Scientist: The target is a molybdate transport system regulatory protein from Glaciimonas, possibly a single domain of it: MIDSKSIRLRVMRGDVIAFGPGKAALLLAIAEHGSISAAARSLEMSYRRAWMLVEEMNVSFQQPLVATATGGANGGGARITELARTILTRYERMSLKAAQAVAQDMAYIETLMIAEDKAFFAE

The starting antibody Fv, numbered sequentially along each chain, is: VH: QVQLQESGGDLVKPGGSLRLSCAASGFSFDLVPMNWVRQAPGKGLEWLSSISAAGVFTNYADSVKGRFTISRDNAKNSLYLQMNSLRAEDTAVYYCARDQRKGLFRYYIGYWGQGTLVTVSS VL: QSALTQPPSASGSPGQSVTISCTGTSSDVGRYNYISWYQQHPGKAPKLMIYEVSKRPSGVPDRFSGSKSGNTASLTVSGLQAEDEADYFCSSSDAFAISVFGGGTKLTVL

Here is the predicted structure of the unmutated complex.
Amino acid sequence: MIDSKSIRLRVMRGDVIAFGPGKAALLLAIAEHGSISAAARSLEMSYRRAWMLVEEMNVSFQQPLVATATGGANGGGARITELARTILTRYERMSLKAAQAVAQDMAYIETLMIAEDKAFFAE
Amino acid sequence: QVQLQESGGDLVKPGGSLRLSCAASGFSFDLVPMNWVRQAPGKGLEWLSSISAAGVFTNYADSVKGRFTISRDNAKNSLYLQMNSLRAEDTAVYYCARDQRKGLFRYYIGYWGQGTLVTVSS
Amino acid sequence: QSALTQPPSASGSPGQSVTISCTGTSSDVGRYNYISWYQQHPGKAPKLMIYEVSKRPSGVPDRFSGSKSGNTASLTVSGLQAEDEADYFCSSSDAFAISVFGGGTKLTVL
């Protein structure tokens, strides 16, 4: 996926992406759908991939970002934590600030680019 | 179920002011950017304004910049549009509209309210 | 910001295919996949039919399809049915959530 009008920020911890566009999208989808499986389907992501990203987030921060319920009538659910909401809010702010700060340079680079017809998700 | 309900549309005189509200339910309102879009009678859709999920960043169409102010109250799940210096060409149905995100930077309007009519006439 | 140009009307008979065009610039159509299409029946709110050029939301039948070539996006309605008679709007959004709509196309089913 290529989105030439946007900046994709990644919060790095060494060589590991602690937080980025893919993890943000998954948190938003879990908040919307109430389960990891439904969130994965909405993002056209495998359940295994979604589960691995959740596990990575939950071990990368001081508290979990996704809370899961053990099985119930519908096989358990998921919600995002208050820490996840705080991180999402901060990540939105930093992403929009960065995009605004580079807007003129990005507009210039855009005039040098060819047309692309593609979208993707990135971590 | 996502629900958006606009209110506050009225008949006002040119130069007047009006505040529109939109009550949101069925989703995590504080995580979703919101929009106002209007449609004059018999005409097309005109995007007016957007506001980021946290409310920090706003954008406006040139036709309303300086006259209209978008705001949100995430504790009340409410979106607002303050309209000042109204003109006859502001006569329209005003829609509250929610982004349907597929990622942080992929914006498109996925959910619309029923609309509220604003008439600006002498 | 640039206007998106649509034909004011289009028509077809039941069962036929109709294509509605949406022409803009390289910055709002050609280079990016932020194109969406909305259907609006009289007196009703718009409904999202296509996003990211060619993707359908859940519940939209596969007879609605989208594409683009150069600076023109297209909505194709195949197997035309009476309920498809409506206004159709294209829209382009940028990374700052600034949007623009096309002027709309009234689709008549004959």

All structures and binding effects discussed here come from computation, not measurement.

What does light-chain V29A do in the first round?

Colleague: The modelled interaction stays about the same. Neither valine nor alanine at this CDR-L1 position keeps a steady hold on the target, although the pose shifts and light-chain Y32 loses contact with target K5. We keep the starting design.

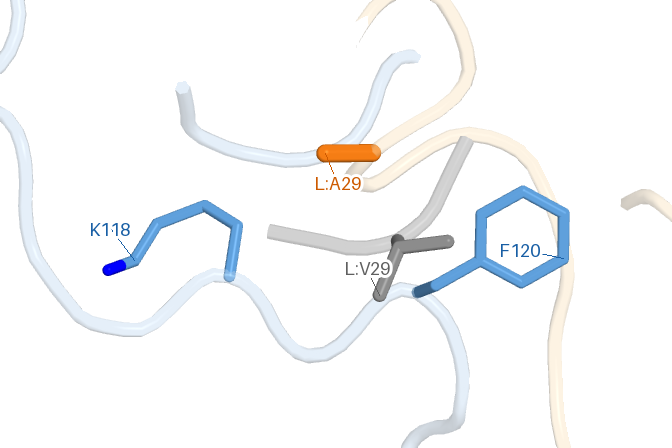
Light-chain V29A with target K118 and F120; in close-ups the old side chain is gray, the new one orange and target residues blue. Each close-up shows one of several predicted models, with close polar atoms joined by dashes; the text follows the consensus of the predictions, so the two can differ.

Scientist: And heavy-chain L31V, in CDR-H1?

Colleague: That makes the modelled interaction much weaker. Leucine rests against L28 on a target helix, while the valine design has no reliable placement. The shorter side chain may fail to reach that hydrophobic contact.

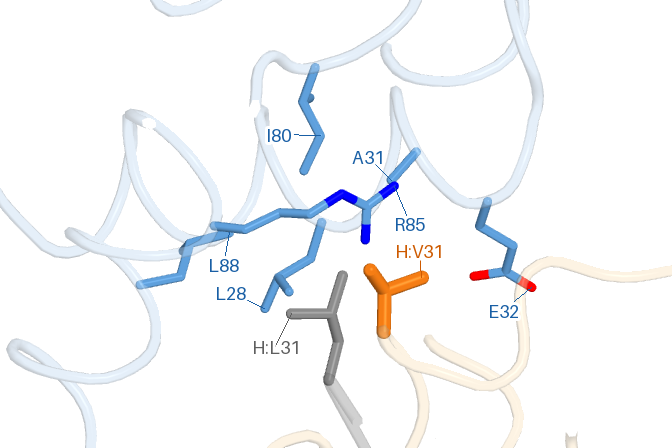
Heavy-chain L31V with target L28, R85 and L88.

Scientist: What about a larger residue there, heavy-chain L31F?

Colleague: Again the modelled interaction is far weaker, and the pose is uncertain. Since smaller and larger hydrophobic residues both do badly, the spot beside target L28 probably favors leucine's particular shape. Leucine stays.

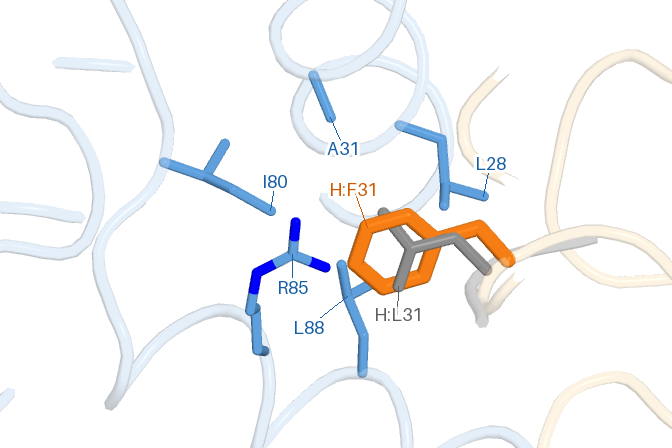
Heavy-chain L31F with target L28, R85 and L88.

Scientist: How does heavy-chain S28E fare?

Colleague: It weakens the modelled interaction. This CDR-H1 serine hydrogen-bonds to target R85. Glutamate could in principle pair with arginine, but no dependable pose emerges, so the cause is unclear.

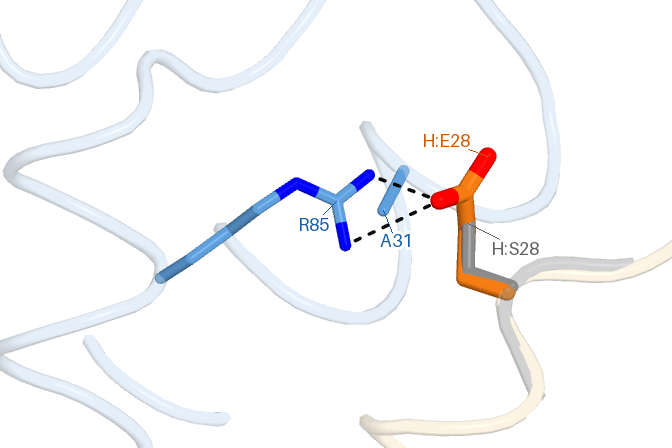
Heavy-chain S28E with target A31 and R85.

Scientist: What happens with heavy-chain A53Y, in CDR-H2?

Colleague: The modelled interaction gets much weaker. Alanine makes a backbone hydrogen bond to target E92, whereas the tyrosine design cannot be placed with confidence. A rigid aromatic ring may fit poorly so close to the target helix.

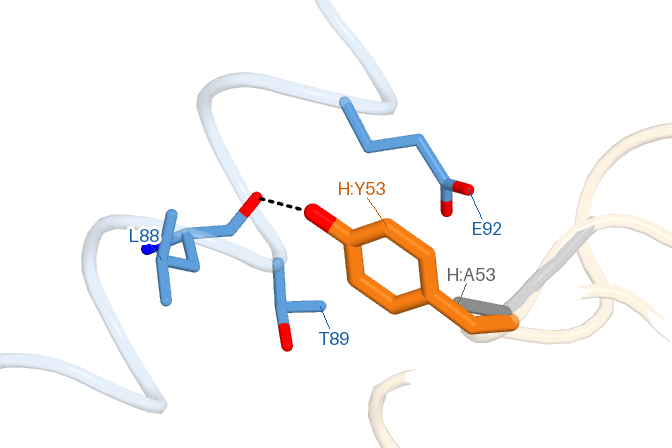
Heavy-chain A53Y with target L88, T89 and E92.

Scientist: And light-chain A95S, in CDR-L3?

Colleague: There is no real change in the modelled interaction. Alanine lies against target K5 and S6, while serine hydrogen-bonds to the backbone of target S4 and K5. The pose moves and light-chain F96 loses target Q100, so gains and losses may cancel. Alanine stays.

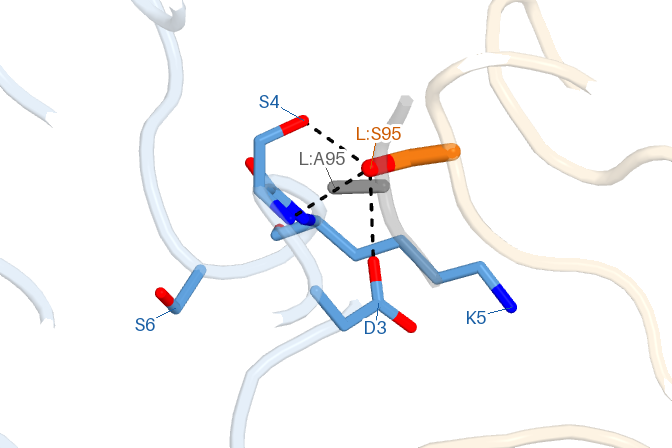
Light-chain A95S with target S4, K5 and S6.

Scientist: Heavy-chain D30E keeps the charge. What does it do?

Colleague: The modelled interaction weakens. The CDR-H1 aspartate forms a salt bridge with target R85, and with glutamate the pose becomes doubtful. That suggests side-chain length matters here as well as charge. The starting design is still the current lead.

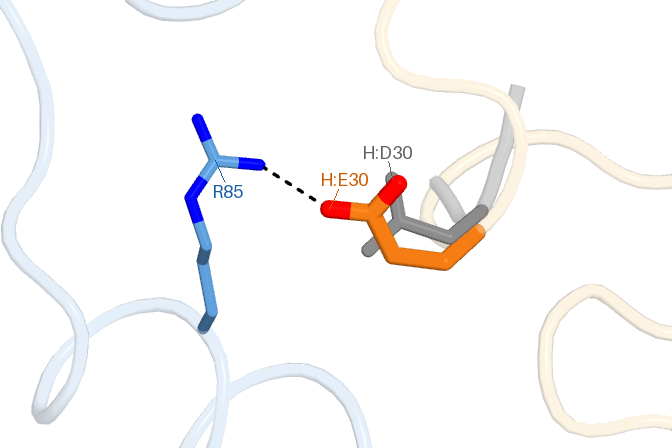
Heavy-chain D30E with target R85.

Scientist: What about heavy-chain F57W, in CDR-H2?

Colleague: A much weaker modelled interaction results. Phenylalanine lies across target L96, K97 and Q100, but the tryptophan design finds no convincing placement. Its double ring may be too bulky for that surface.

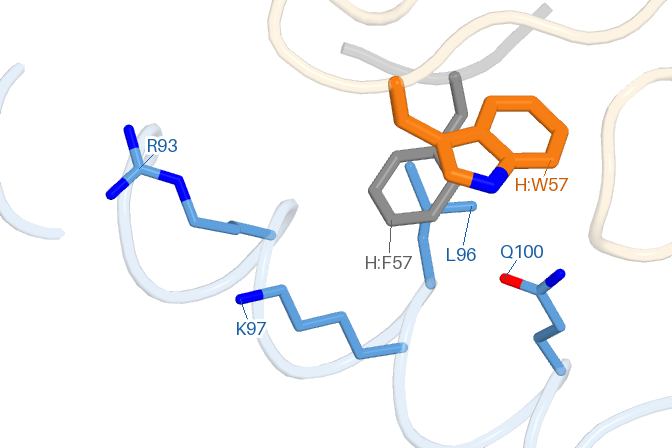
Heavy-chain F57W with target L96, K97 and Q100.

Scientist: And heavy-chain A53L?

Colleague: The modelled interaction gets stronger, making this the current lead. Leucine keeps the backbone hydrogen bond to target E92 and also presses against that residue. Heavy-chain F57 gains contact with target R93, while heavy-chain A54 loses its backbone bond to E92. A flexible aliphatic side chain seems to add surface where tyrosine's ring does not fit.

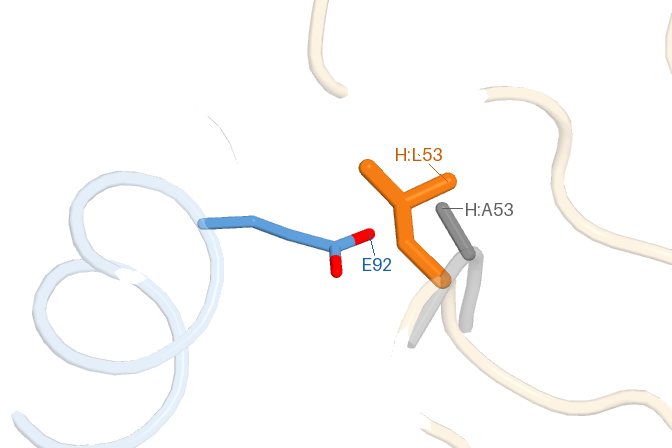
Heavy-chain A53L with target E92.

Scientist: On that lead, what does heavy-chain F105Y do?

Colleague: It leaves the modelled interaction about level. This CDR-H3 phenylalanine sits against target E92 and S95, whereas tyrosine, in a shifted pose, only grazes target D3, I7 and R8. Light-chain N33 gains a backbone hydrogen bond to target E116, and heavy-chain L104 loses target E92. Phenylalanine stays.

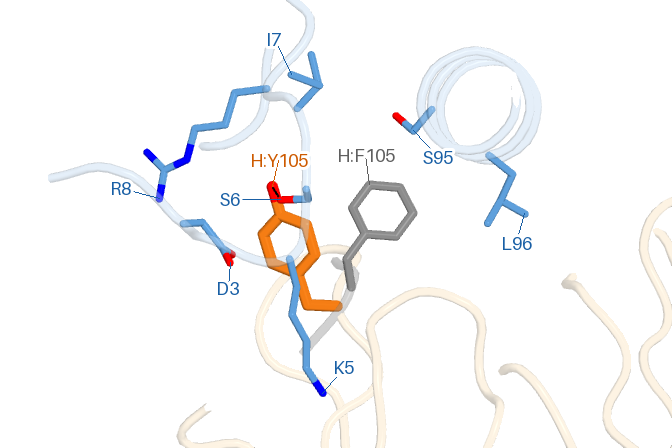
Heavy-chain F105Y with target D3, I7, R8 and S95.

Scientist: How about heavy-chain V56D, in CDR-H2?

Colleague: This mutation strengthens the modelled interaction and joins A53L in the current lead. Valine only brushes target R93, but aspartate forms a salt bridge with it. The pose shifts and heavy-chain F57 loses target R93 and K97, so the charge pair presumably outweighs that packing.

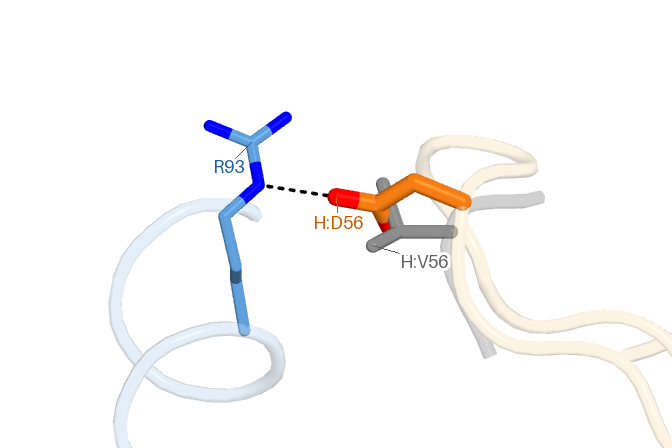
Heavy-chain V56D with target R93.

Scientist: What comes of heavy-chain S28R?

Colleague: The modelled interaction becomes weaker. In the current lead, serine just skims target R85, and arginine brings a like charge close to it. Heavy-chain D30 gains packing with R85 and light-chain N33 with target D3, while heavy-chain L104 loses target E92. Repulsion may contribute, but glutamate also does worse here, so a small side chain may simply fit better. We keep serine.

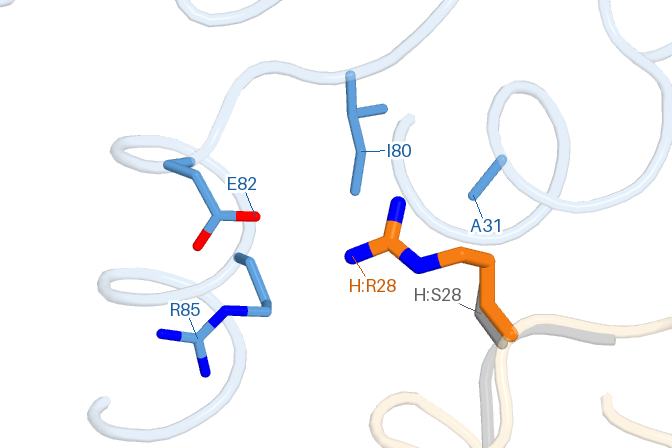
Heavy-chain S28R with target E82 and R85.

Scientist: And heavy-chain F57L?

Colleague: The modelled interaction is essentially unchanged, and so is the current lead. Phenylalanine now rests on target L96, while leucine reaches target R93, L96 and K97. The position appears to accept a moderately sized hydrophobic residue, aromatic or not, though not one as large as tryptophan.

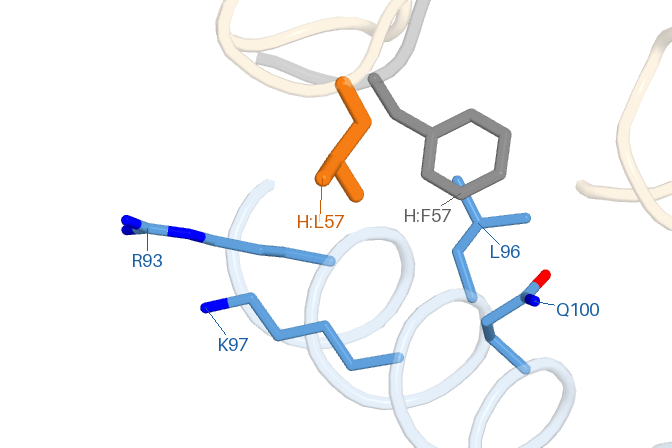
Heavy-chain F57L with target R93, L96 and K97.

Scientist: What does light-chain A95I do?

Colleague: It gives a stronger modelled interaction and is carried into the current lead. Alanine has no steady target contact at this stage, while isoleucine lightly touches target K5, S6, L96 and A99. It may fill space between the target's N-terminal loop and helix that serine is too small to fill, but such faint contacts explain the gain only partly.

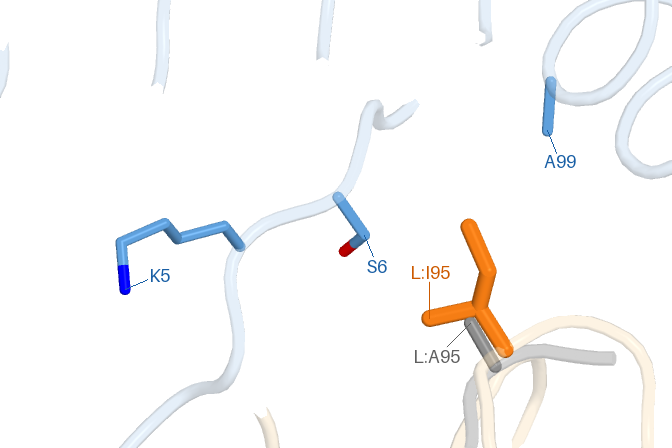
Light-chain A95I with target K5, S6 and A99.

Scientist: And heavy-chain S52H, in CDR-H2?

Colleague: The modelled interaction holds about steady. Serine only grazes target E92 and L96, whereas histidine nestles against both and hydrogen-bonds to E92. The contacts do not explain why this brings no gain, and serine stays.

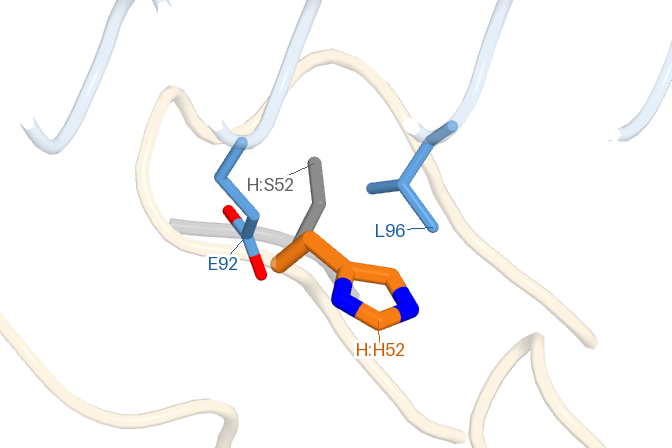
Heavy-chain S52H with target E92 and L96.

Scientist: Which design comes out best overall?

Colleague: The one with heavy-chain A53L/V56D and light-chain A95I. Its modelled interaction is much stronger than that of the starting design, and its predicted interface is moderately confident. Its sequence is: VH: QVQLQESGGDLVKPGGSLRLSCAASGFSFDLVPMNWVRQAPGKGLEWLSSISLAGDFTNYADSVKGRFTISRDNAKNSLYLQMNSLRAEDTAVYYCARDQRKGLFRYYIGYWGQGTLVTVSS VL: QSALTQPPSASGSPGQSVTISCTGTSSDVGRYNYISWYQQHPGKAPKLMIYEVSKRPSGVPDRFSGSKSGNTASLTVSGLQAEDEADYFCSSSDIFAISVFGGGTKLTVL

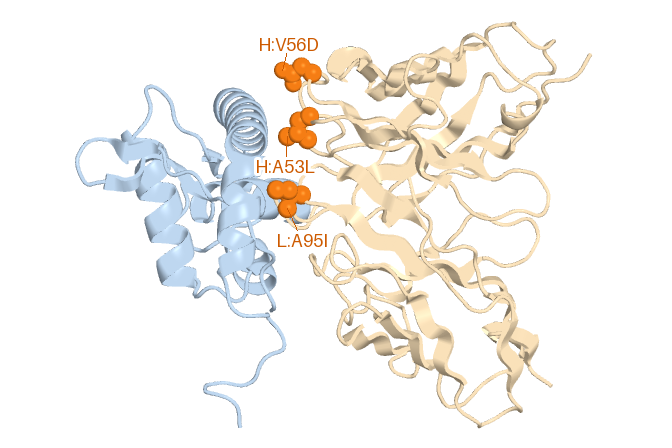
The final complex, with the target pale blue, the binder pale orange and side chains that differ from the start as orange spheres.

Scientist: So what does this target want from a binder?

Colleague: The predictions favor hydrophobic side chains along the target's helical surface from R85 to Q100. Heavy-chain L31 now meets target R85 and L88, heavy-chain L53 meets E92, and heavy-chain L104 covers Y91, E92 and S95. Heavy-chain F57 lies on target L96 and Q100, heavy-chain F105 on S6, S95 and A99, and light-chain F96 on A99 and Q100. Isoleucine is favored at light-chain 95.

They also favor opposite charges around that surface. Heavy-chain D30 and D56 pair with target R85 and R93, heavy-chain R106 with target D3, and light-chain R31 with target E110. Light-chain N33 and Y34 meet the N-terminal loop at target S4.

On the heavy chain, the predictions argue against replacing L31 with valine or phenylalanine, lengthening D30, putting a long charged residue at 28, or using tyrosine at 53 or tryptophan at 57. Matching size and shape appears to matter more than simply adding contacts.